Interviewer: An isoleucine on an accessible strand marks the middle of this site. The target is a metallopeptidase family protein from Urinicoccus, possibly just one domain of it, and the binder is a 76-residue minibinder.

Target sequence: MFTIEEVQELLDEAALRLPQGIFDGLTGGVILSEEEVYHPEDLNHDLLIMGQYQVDSFGSRIVIYYGSLMKVYGNESRGFLYQEVEKLLHHELRHHIERLAGVNDLAEEDAVFLEGYRKGHHE

Starting binder: MKEKYIFFLMRLGKSGDRIKIRFRVLNPDGSSEVTDPAEKTEEEVERIIEEASRYIKEGKLPASELFEILKRLLEQ

In silico complex, binder last:
């Protein structure tokens, strides 16, 4: 298990490795939330939302869910968790970059993942 | 324009209708400024983020000035 402060340190590390300016236009910043959040199509209390890219009339933001990360990865090594946090941050930043460019490819990738999850549960 | 800090909000827990939050500004050199935690309603958090985002959109404030604005917003 990791504290929320330890996970924030991993986010700091991941963010500092990215090019300067990659967060430009992300006016709501990055939110690290203690919440544990489940996908609406979750069947067995095991399809968690780890992060989201959110847009409203005031801007855009990335949300990372600490509770979800701990539920799934809380017993993994720090190095494994770091890799997952880095991948998650990159995924959400890609949404940001694509929104700025007017491309929506990652939404399609998320839909494909969810379809596979549902099929796997119906064996 | 040369200060490329990263703005974080930490949501540290909830008690009833109030959320414990903290702002964090991360500088390129790895140093950070962190506010004391404050308890706010969800509505107050939304207003605070809205106000902070206006300053962030302008992109002209040094990290230290943004941080002081964030502290003031939490004290309201």
């Amino acid at each position: 298990m990791f504290t929320i402060e330890e996970v924030q340190e991993l986010l700091d590390e991941a963010a500092l490795r990215l090019p300067q300016g990659i967060f430009d236009g992300l006016t709501g910043g990055v939110i690290l939330s203690e919440e544990e959040v489940y996908h609406p199509e979750d069947l067995n209390h095991d399809l968690l939302i780890m992060g989201q890219y959110q847009v409203d009339s005031f801007g855009s933001r990335i949300v990372i869910y600490y509770g979800s990360l701990m539920k799934v990865y809380g017993n993994e090594s720090r190095g494994f968790l770091y890799q997952e946090v880095e991948k998650l941050l990159h995924h959400e930043l890609r949404h940001h970059i694509e929104r700025l460019a007017g491309v929506n490819d990652l939404a399609e990738e998320d839909a494909v993942f969810l379809e596979g999850y549902r099929k796997g549960h119906h064996e | 324009m040369k200060e490329k800090y990263i703005f974080f909000l930490m949501r540290l827990g909830k008690s009833g209708d109030r959320i414990k939050i903290r702002f964090r500004v991360l500088n390129p050199d790895g140093s950070s400024e962190v506010t004391d935690p404050a308890e706010k309603t969800e509505e107050e958090v939304e207003r605070i983020i809205e106000e902070a985002s206006r300053y962030i959109k302008e992109g002209k404030l040094p990290a230290s000035e943004l941080f002081e604005i964030l502290k003031r917003l939490l004290e309201q």

How do they meet?

Designer: Every structure and binding outcome here is a computational prediction, not a measurement. That isoleucine is target Ile31. The binder's first strand runs beside it, with Phe7, Leu9 and Arg11 making backbone hydrogen bonds along target Val30, Leu32 and Glu34. The binder's second strand faces the target helix carrying Gln8, Asp12 and Leu16, while its first helix meets the target loops at Thr27 and Phe58. Each round edits the best binder so far, the incumbent, and is compared with it.

Interviewer: What does Ile56Val do in the binder's first helix?

Designer: It is predicted to be harmless, with no real gain, so the incumbent stays. Valine is one carbon smaller but still rests against target Thr27, which binder Phe7 now touches too.

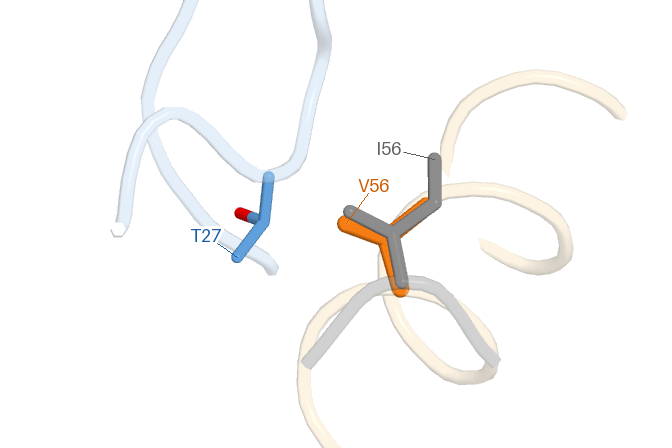
Ile56Val beside target Thr27, with the old side chain in gray, the new one in orange and the target in blue. The close-ups each come from a single predicted structure, whose polar contacts are dashed; the description keeps to bonds found in a majority of the models.

Interviewer: And Arg22Tyr/Leu26Lys/Glu50Leu, across the second strand and first helix?

Designer: That underperforms badly in silico. In the incumbent, Arg22 forms a salt bridge with target Glu5, Leu26 lies against target Asp12 and Leu16, and Glu50 meets target Phe58. The edited binder cannot be placed reliably, so there are no new contacts to interpret and no single edit to blame.

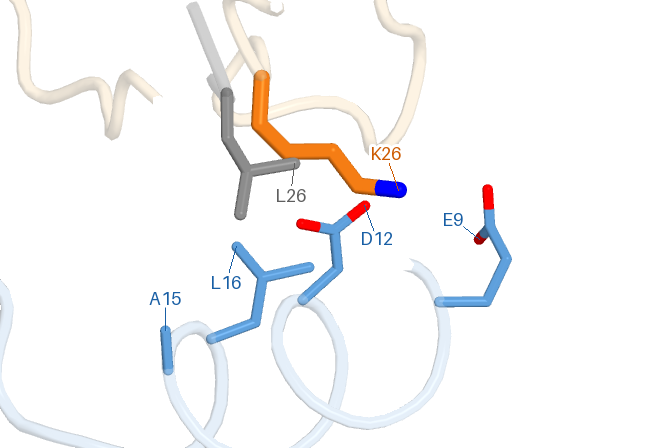
Leu26Lys with target Glu9, Asp12, Ala15 and Leu16.

Interviewer: What about Phe7Ile/Arg11Ser/Ile49Ala?

Designer: The set is predicted to be very harmful. Besides their backbone pairing, Phe7 covers target Gly28 and Gly29, and Arg11 lies along target Ile31 and Ser33. Binder Ile49, in the helix, only grazes Ile31. All three side chains shrink, which may weaken the packing, but the resulting placement is too uncertain to tell.

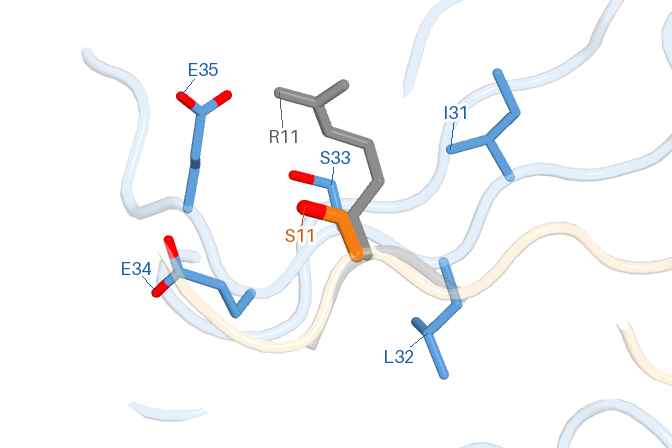
Arg11Ser with the target stretch from Ile31 to Glu35.

Interviewer: Suppose the only edit is Arg11Glu.

Designer: It underperforms in silico by a wide margin. Glutamate still touches target Ile31 and Ser33, and even hydrogen bonds to the serine, but the backbone bond to target Glu34 disappears. It also puts negative charge near target Glu35. Repulsion plausibly contributes, and a new salt bridge from binder Lys14 to Glu35 does not compensate.

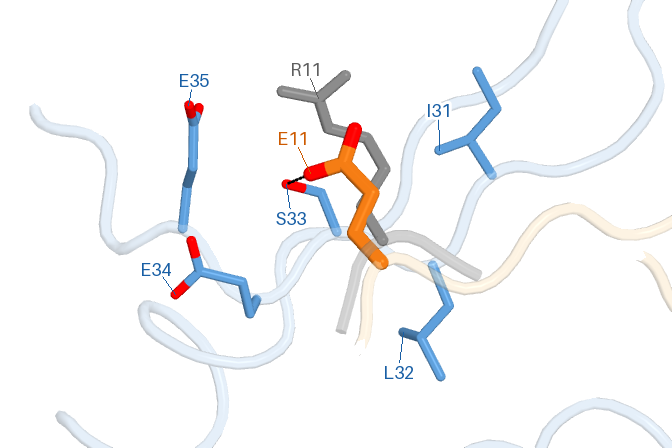
Arg11Glu alongside target Ile31, Ser33, Glu34 and Glu35.

Interviewer: How does Arg24Lys fare on the second strand?

Designer: It outperforms the incumbent in silico and is carried forward. Both side chains lean on target Gln8 and form a salt bridge with target Asp12. Lysine keeps the positive charge in a smaller group, which might fit more easily, but the contacts do not explain the gain.

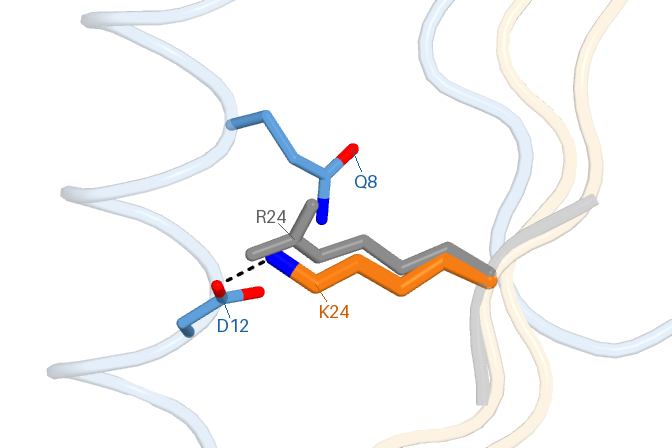
Arg24Lys with target Gln8 and Asp12.

Interviewer: What comes of Met10Leu/Pro28Leu/Thr35Ser?

Designer: Together they are predicted to be helpful, and all three join Lys24 in the incumbent. On the first strand, Leu10 touches target Gln8 as methionine does. In a binder loop, Leu28 settles against target Gln20, which proline only brushes, while position 35 has no lasting target contact either way.

Elsewhere, binder Ile49 now meets target Arg61, and binder Glu46 forms a salt bridge with that arginine, though it also nears the like charge of target Asp56. Binder Lys4 and Ile6 let go of target Gln20 and Ala15, respectively. The added packing may help, but no edit earns the credit alone.

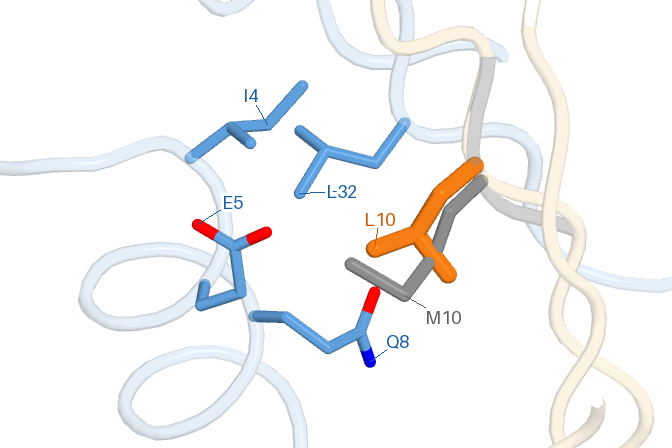
Met10Leu among target Ile4, Glu5, Gln8 and Leu32.

Interviewer: And Lys14Arg, farther along the first strand?

Designer: This edit is predicted to be neutral, so Lys14 stays. Either residue only skims target Glu34, and exchanging positive side chains at this fringe seems to matter little.

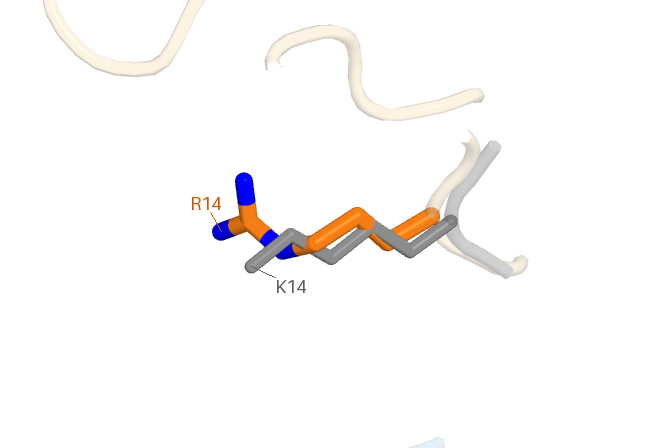
Lys14Arg, with no target residue near enough to draw.

Interviewer: What happens with Leu26Phe/Glu50His/Ser53Tyr?

Designer: The combination underperforms heavily in silico. Phe26 keeps leucine's contacts with target Asp12 and Leu16. His50 stays on target Phe58 and adds a hydrogen bond to target Asp56. Tyr53 spreads from target Thr27 to Phe58 and Gly59, but loses serine's hydrogen bond to the Thr27 backbone. That loss or the bulk of the rings could be responsible. More contact does not guarantee a better prediction.

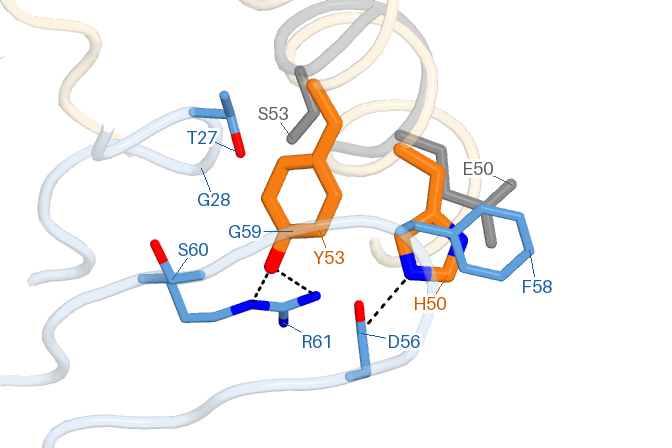
Ser53Tyr and Glu50His near target Thr27, Asp56, Phe58 and Gly59.

Interviewer: What about Leu26Glu by itself?

Designer: It is predicted to be strongly harmful. Leucine's packing against target Asp12 and Leu16 is gone, and a carboxylate now sits near Asp12. The likely cost is trading a nonpolar cover on the target helix for repulsion between acids.

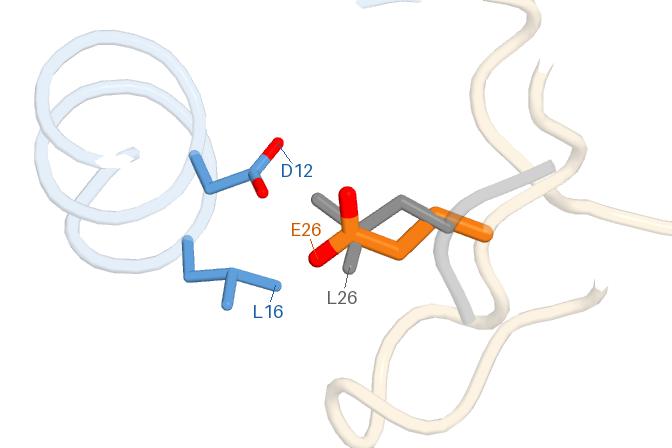
Leu26Glu facing target Asp12 and Leu16.

Interviewer: Back on the first strand, how does Phe8Leu do?

Designer: It underperforms in silico, though less severely. Phenylalanine spans target Gln8 and Val30, whereas leucine keeps only Val30. Binder Leu10 picks up target Leu32, but that apparently does not replace the ring's reach between the target's helix and strand.

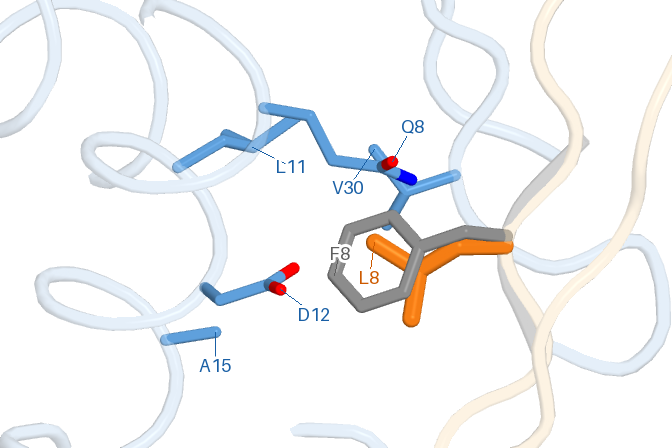
Phe8Leu with target Gln8, Leu11, Asp12, Ala15 and Val30.

Interviewer: And next door, Leu9Ile?

Designer: That is predicted to be very harmful. The backbone bonds to target Val30 and Leu32 remain, as does the contact with Ile31. Binder Ile6 regains target Ala15, while binder Ile49 loses target Arg61. The local contacts do not explain so large a drop. Isoleucine branches closer to the backbone, so leucine's exact shape may matter.

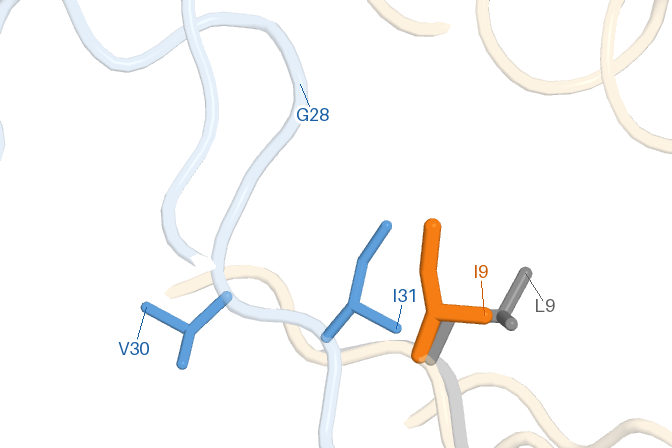
Leu9Ile beside target Gly28, Val30 and Ile31.

Interviewer: What does the round with Ile6Leu/Leu9Asn/Lys57His show?

Designer: In silico it underperforms by a long way. Leu6 adds target Val30 to its contact with Phe23, and His57 rests more fully on target Thr27 than lysine does. Asn9 preserves the strand pairing but puts a polar amide against target Ile31. Binder Glu46 and Ile49 both leave target Arg61. Losing leucine's shape would fit the previous round, although the other edits may contribute.

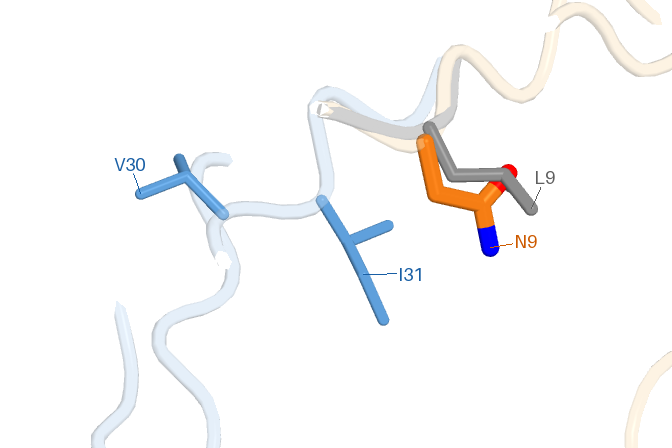
Leu9Asn next to target Val30 and Ile31.

Interviewer: How about Phe7Tyr/Glu46Leu/Ile49Phe?

Designer: These edits are predicted to be highly harmful, and the binder shifts on the target. Position 7 leaves target Gly28 and Gly29 and loses its backbone bond to Val30. The tyrosine instead hydrogen bonds to target Asp12 and sits among Ala15, Phe23 and Val30. Binder Phe8 is displaced onto target Thr27 and Gly28, and binder Lys4 loses its salt bridge to target Asp24. Neither Leu46 nor Phe49 holds target Arg61. Disturbed strand alignment probably matters, whichever edit causes it.

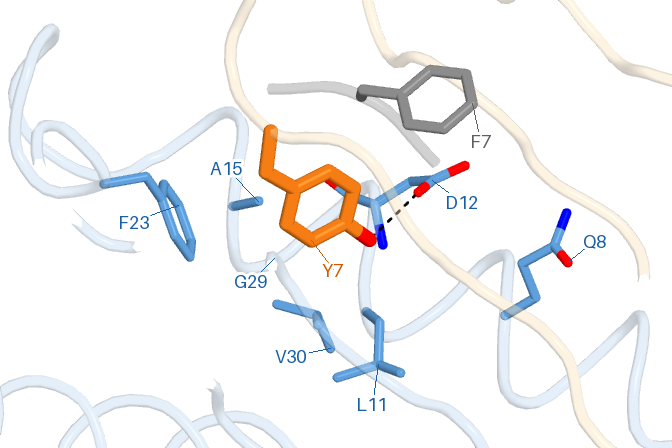
Phe7Tyr with target Asp12, Ala15, Phe23, Gly29 and Val30.

Interviewer: What does Arg11Ser do on its own?

Designer: It underperforms sharply in silico. Serine keeps the backbone bonds to target Leu32 and Glu34 and still touches Ser33, but no longer reaches Ile31. The binder helix also loses its contacts with target Arg61. Backbone pairing alone appears insufficient at this position.

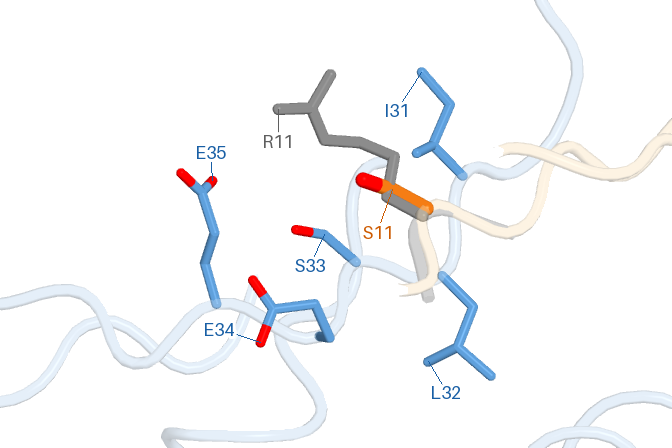
Arg11Ser opposite target Ile31, Leu32, Ser33 and Glu34.

Interviewer: And Phe8Tyr/Glu46Lys/Ile49Asp?

Designer: This trio is predicted to be severely harmful. Tyr8 retains target Gln8 and Val30, adds Leu11 and hydrogen bonds to Asp12. However, Lys46 and Asp49 make no stable target contact, and binder Ser53 stops resting on target Thr27. Reversing the charge that pairs with target Arg61 and putting an acid in a nonpolar residue's place could loosen the helix contact. The tyrosine's own effect remains unknown.

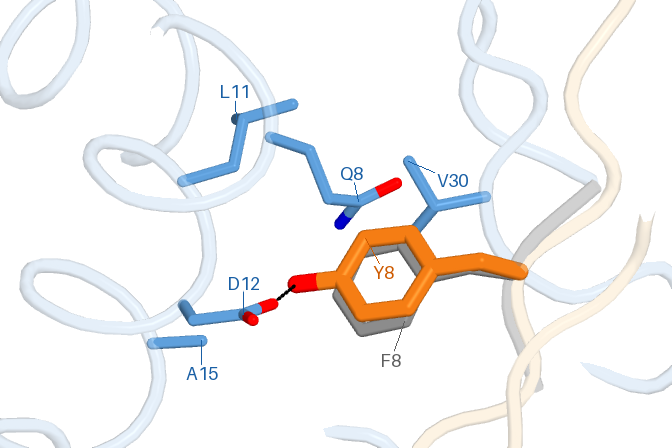
Phe8Tyr among target Gln8, Leu11, Asp12 and Val30.

Interviewer: What follows from Leu12Ala/Leu28Ala/Ile56Ser?

Designer: The design greatly underperforms the incumbent in silico. Ala12 still touches target Ile4 and adds Glu34, to which binder Gly13 and Lys14 gain backbone hydrogen bonds. Ser56 stays on target Thr27, but Ala28 scarcely reaches target Gln20. Trimming three nonpolar side chains may cost packing at the interface or within the binder, though their effects cannot be separated.

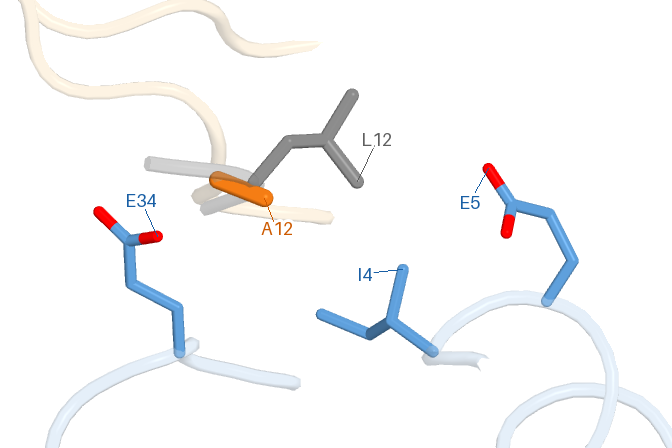
Leu12Ala with target Ile4, Glu5 and Glu34.

Interviewer: How does Met1Tyr/Arg11Phe/Glu50Tyr compare?

Designer: It is predicted to be very harmful. Position 1 has no persistent target contact before or after. Phe11 reproduces arginine's packing and backbone bonds, and Tyr50 remains on target Phe58, yet binder Glu46 and Ile49 lose target Arg61. Removing positive charge near the target's acidic Glu34 and Glu35 would fit every replacement of Arg11, but this round does not isolate that effect.

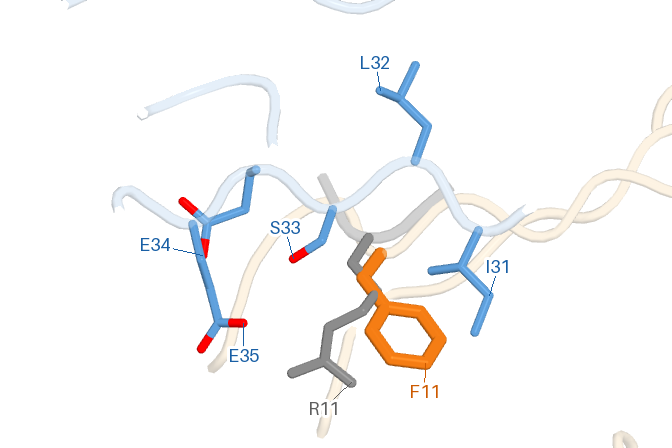
Arg11Phe along target residues Ile31 to Glu35.

Interviewer: Which design comes out best overall?

Designer: The one carrying Met10Leu/Arg24Lys/Pro28Leu/Thr35Ser. It far outperforms the starting binder in silico, and its interface is predicted with confidence.

Final binder: MKEKYIFFLLRLGKSGDRIKIRFKVLNLDGSSEVSDPAEKTEEEVERIIEEASRYIKEGKLPASELFEILKRLLEQ

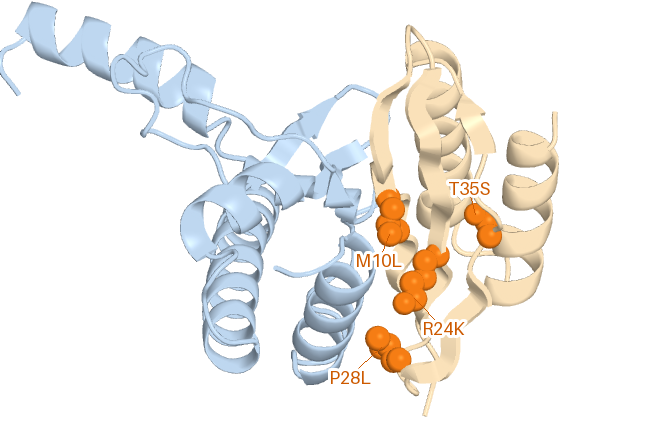
The final complex, with the target in pale blue, the binder in pale orange and the side chains that differ from the start as orange spheres.

Interviewer: So what does this target want from a binder?

Designer: The predictions favor a binder strand paired through positions 7, 9 and 11 with the backbone of target Val30, Leu32 and Glu34. Single edits support phenylalanine at 8 to span target Gln8 and Val30, leucine at 9 against target Ile31, and the long, positive arginine at 11 over Ile31 and Ser33. Binder Phe7 covers target Gly28 and Gly29, though its side chain's value is never tested alone.

Facing the target helix, they favor lysine at 24 to pair with Asp12 and nonpolar leucine at 26 against Leu16. With evidence only from combined edits, they also favor Leu28 on target Gln20, a small hydrogen-bonding Ser53 at target Thr27, and acidic Glu46 with nonpolar Ile49 at target Arg61. Binder positions 14 and 56 tolerate the conservative swaps tried.

They argue against acids at 11 or 26, where the target is already negative, against shrinking 8 or 11, and against even isoleucine at 9. Extra contacts bring no predicted benefit in designs where the strand slips or the binder helix loses target Arg61.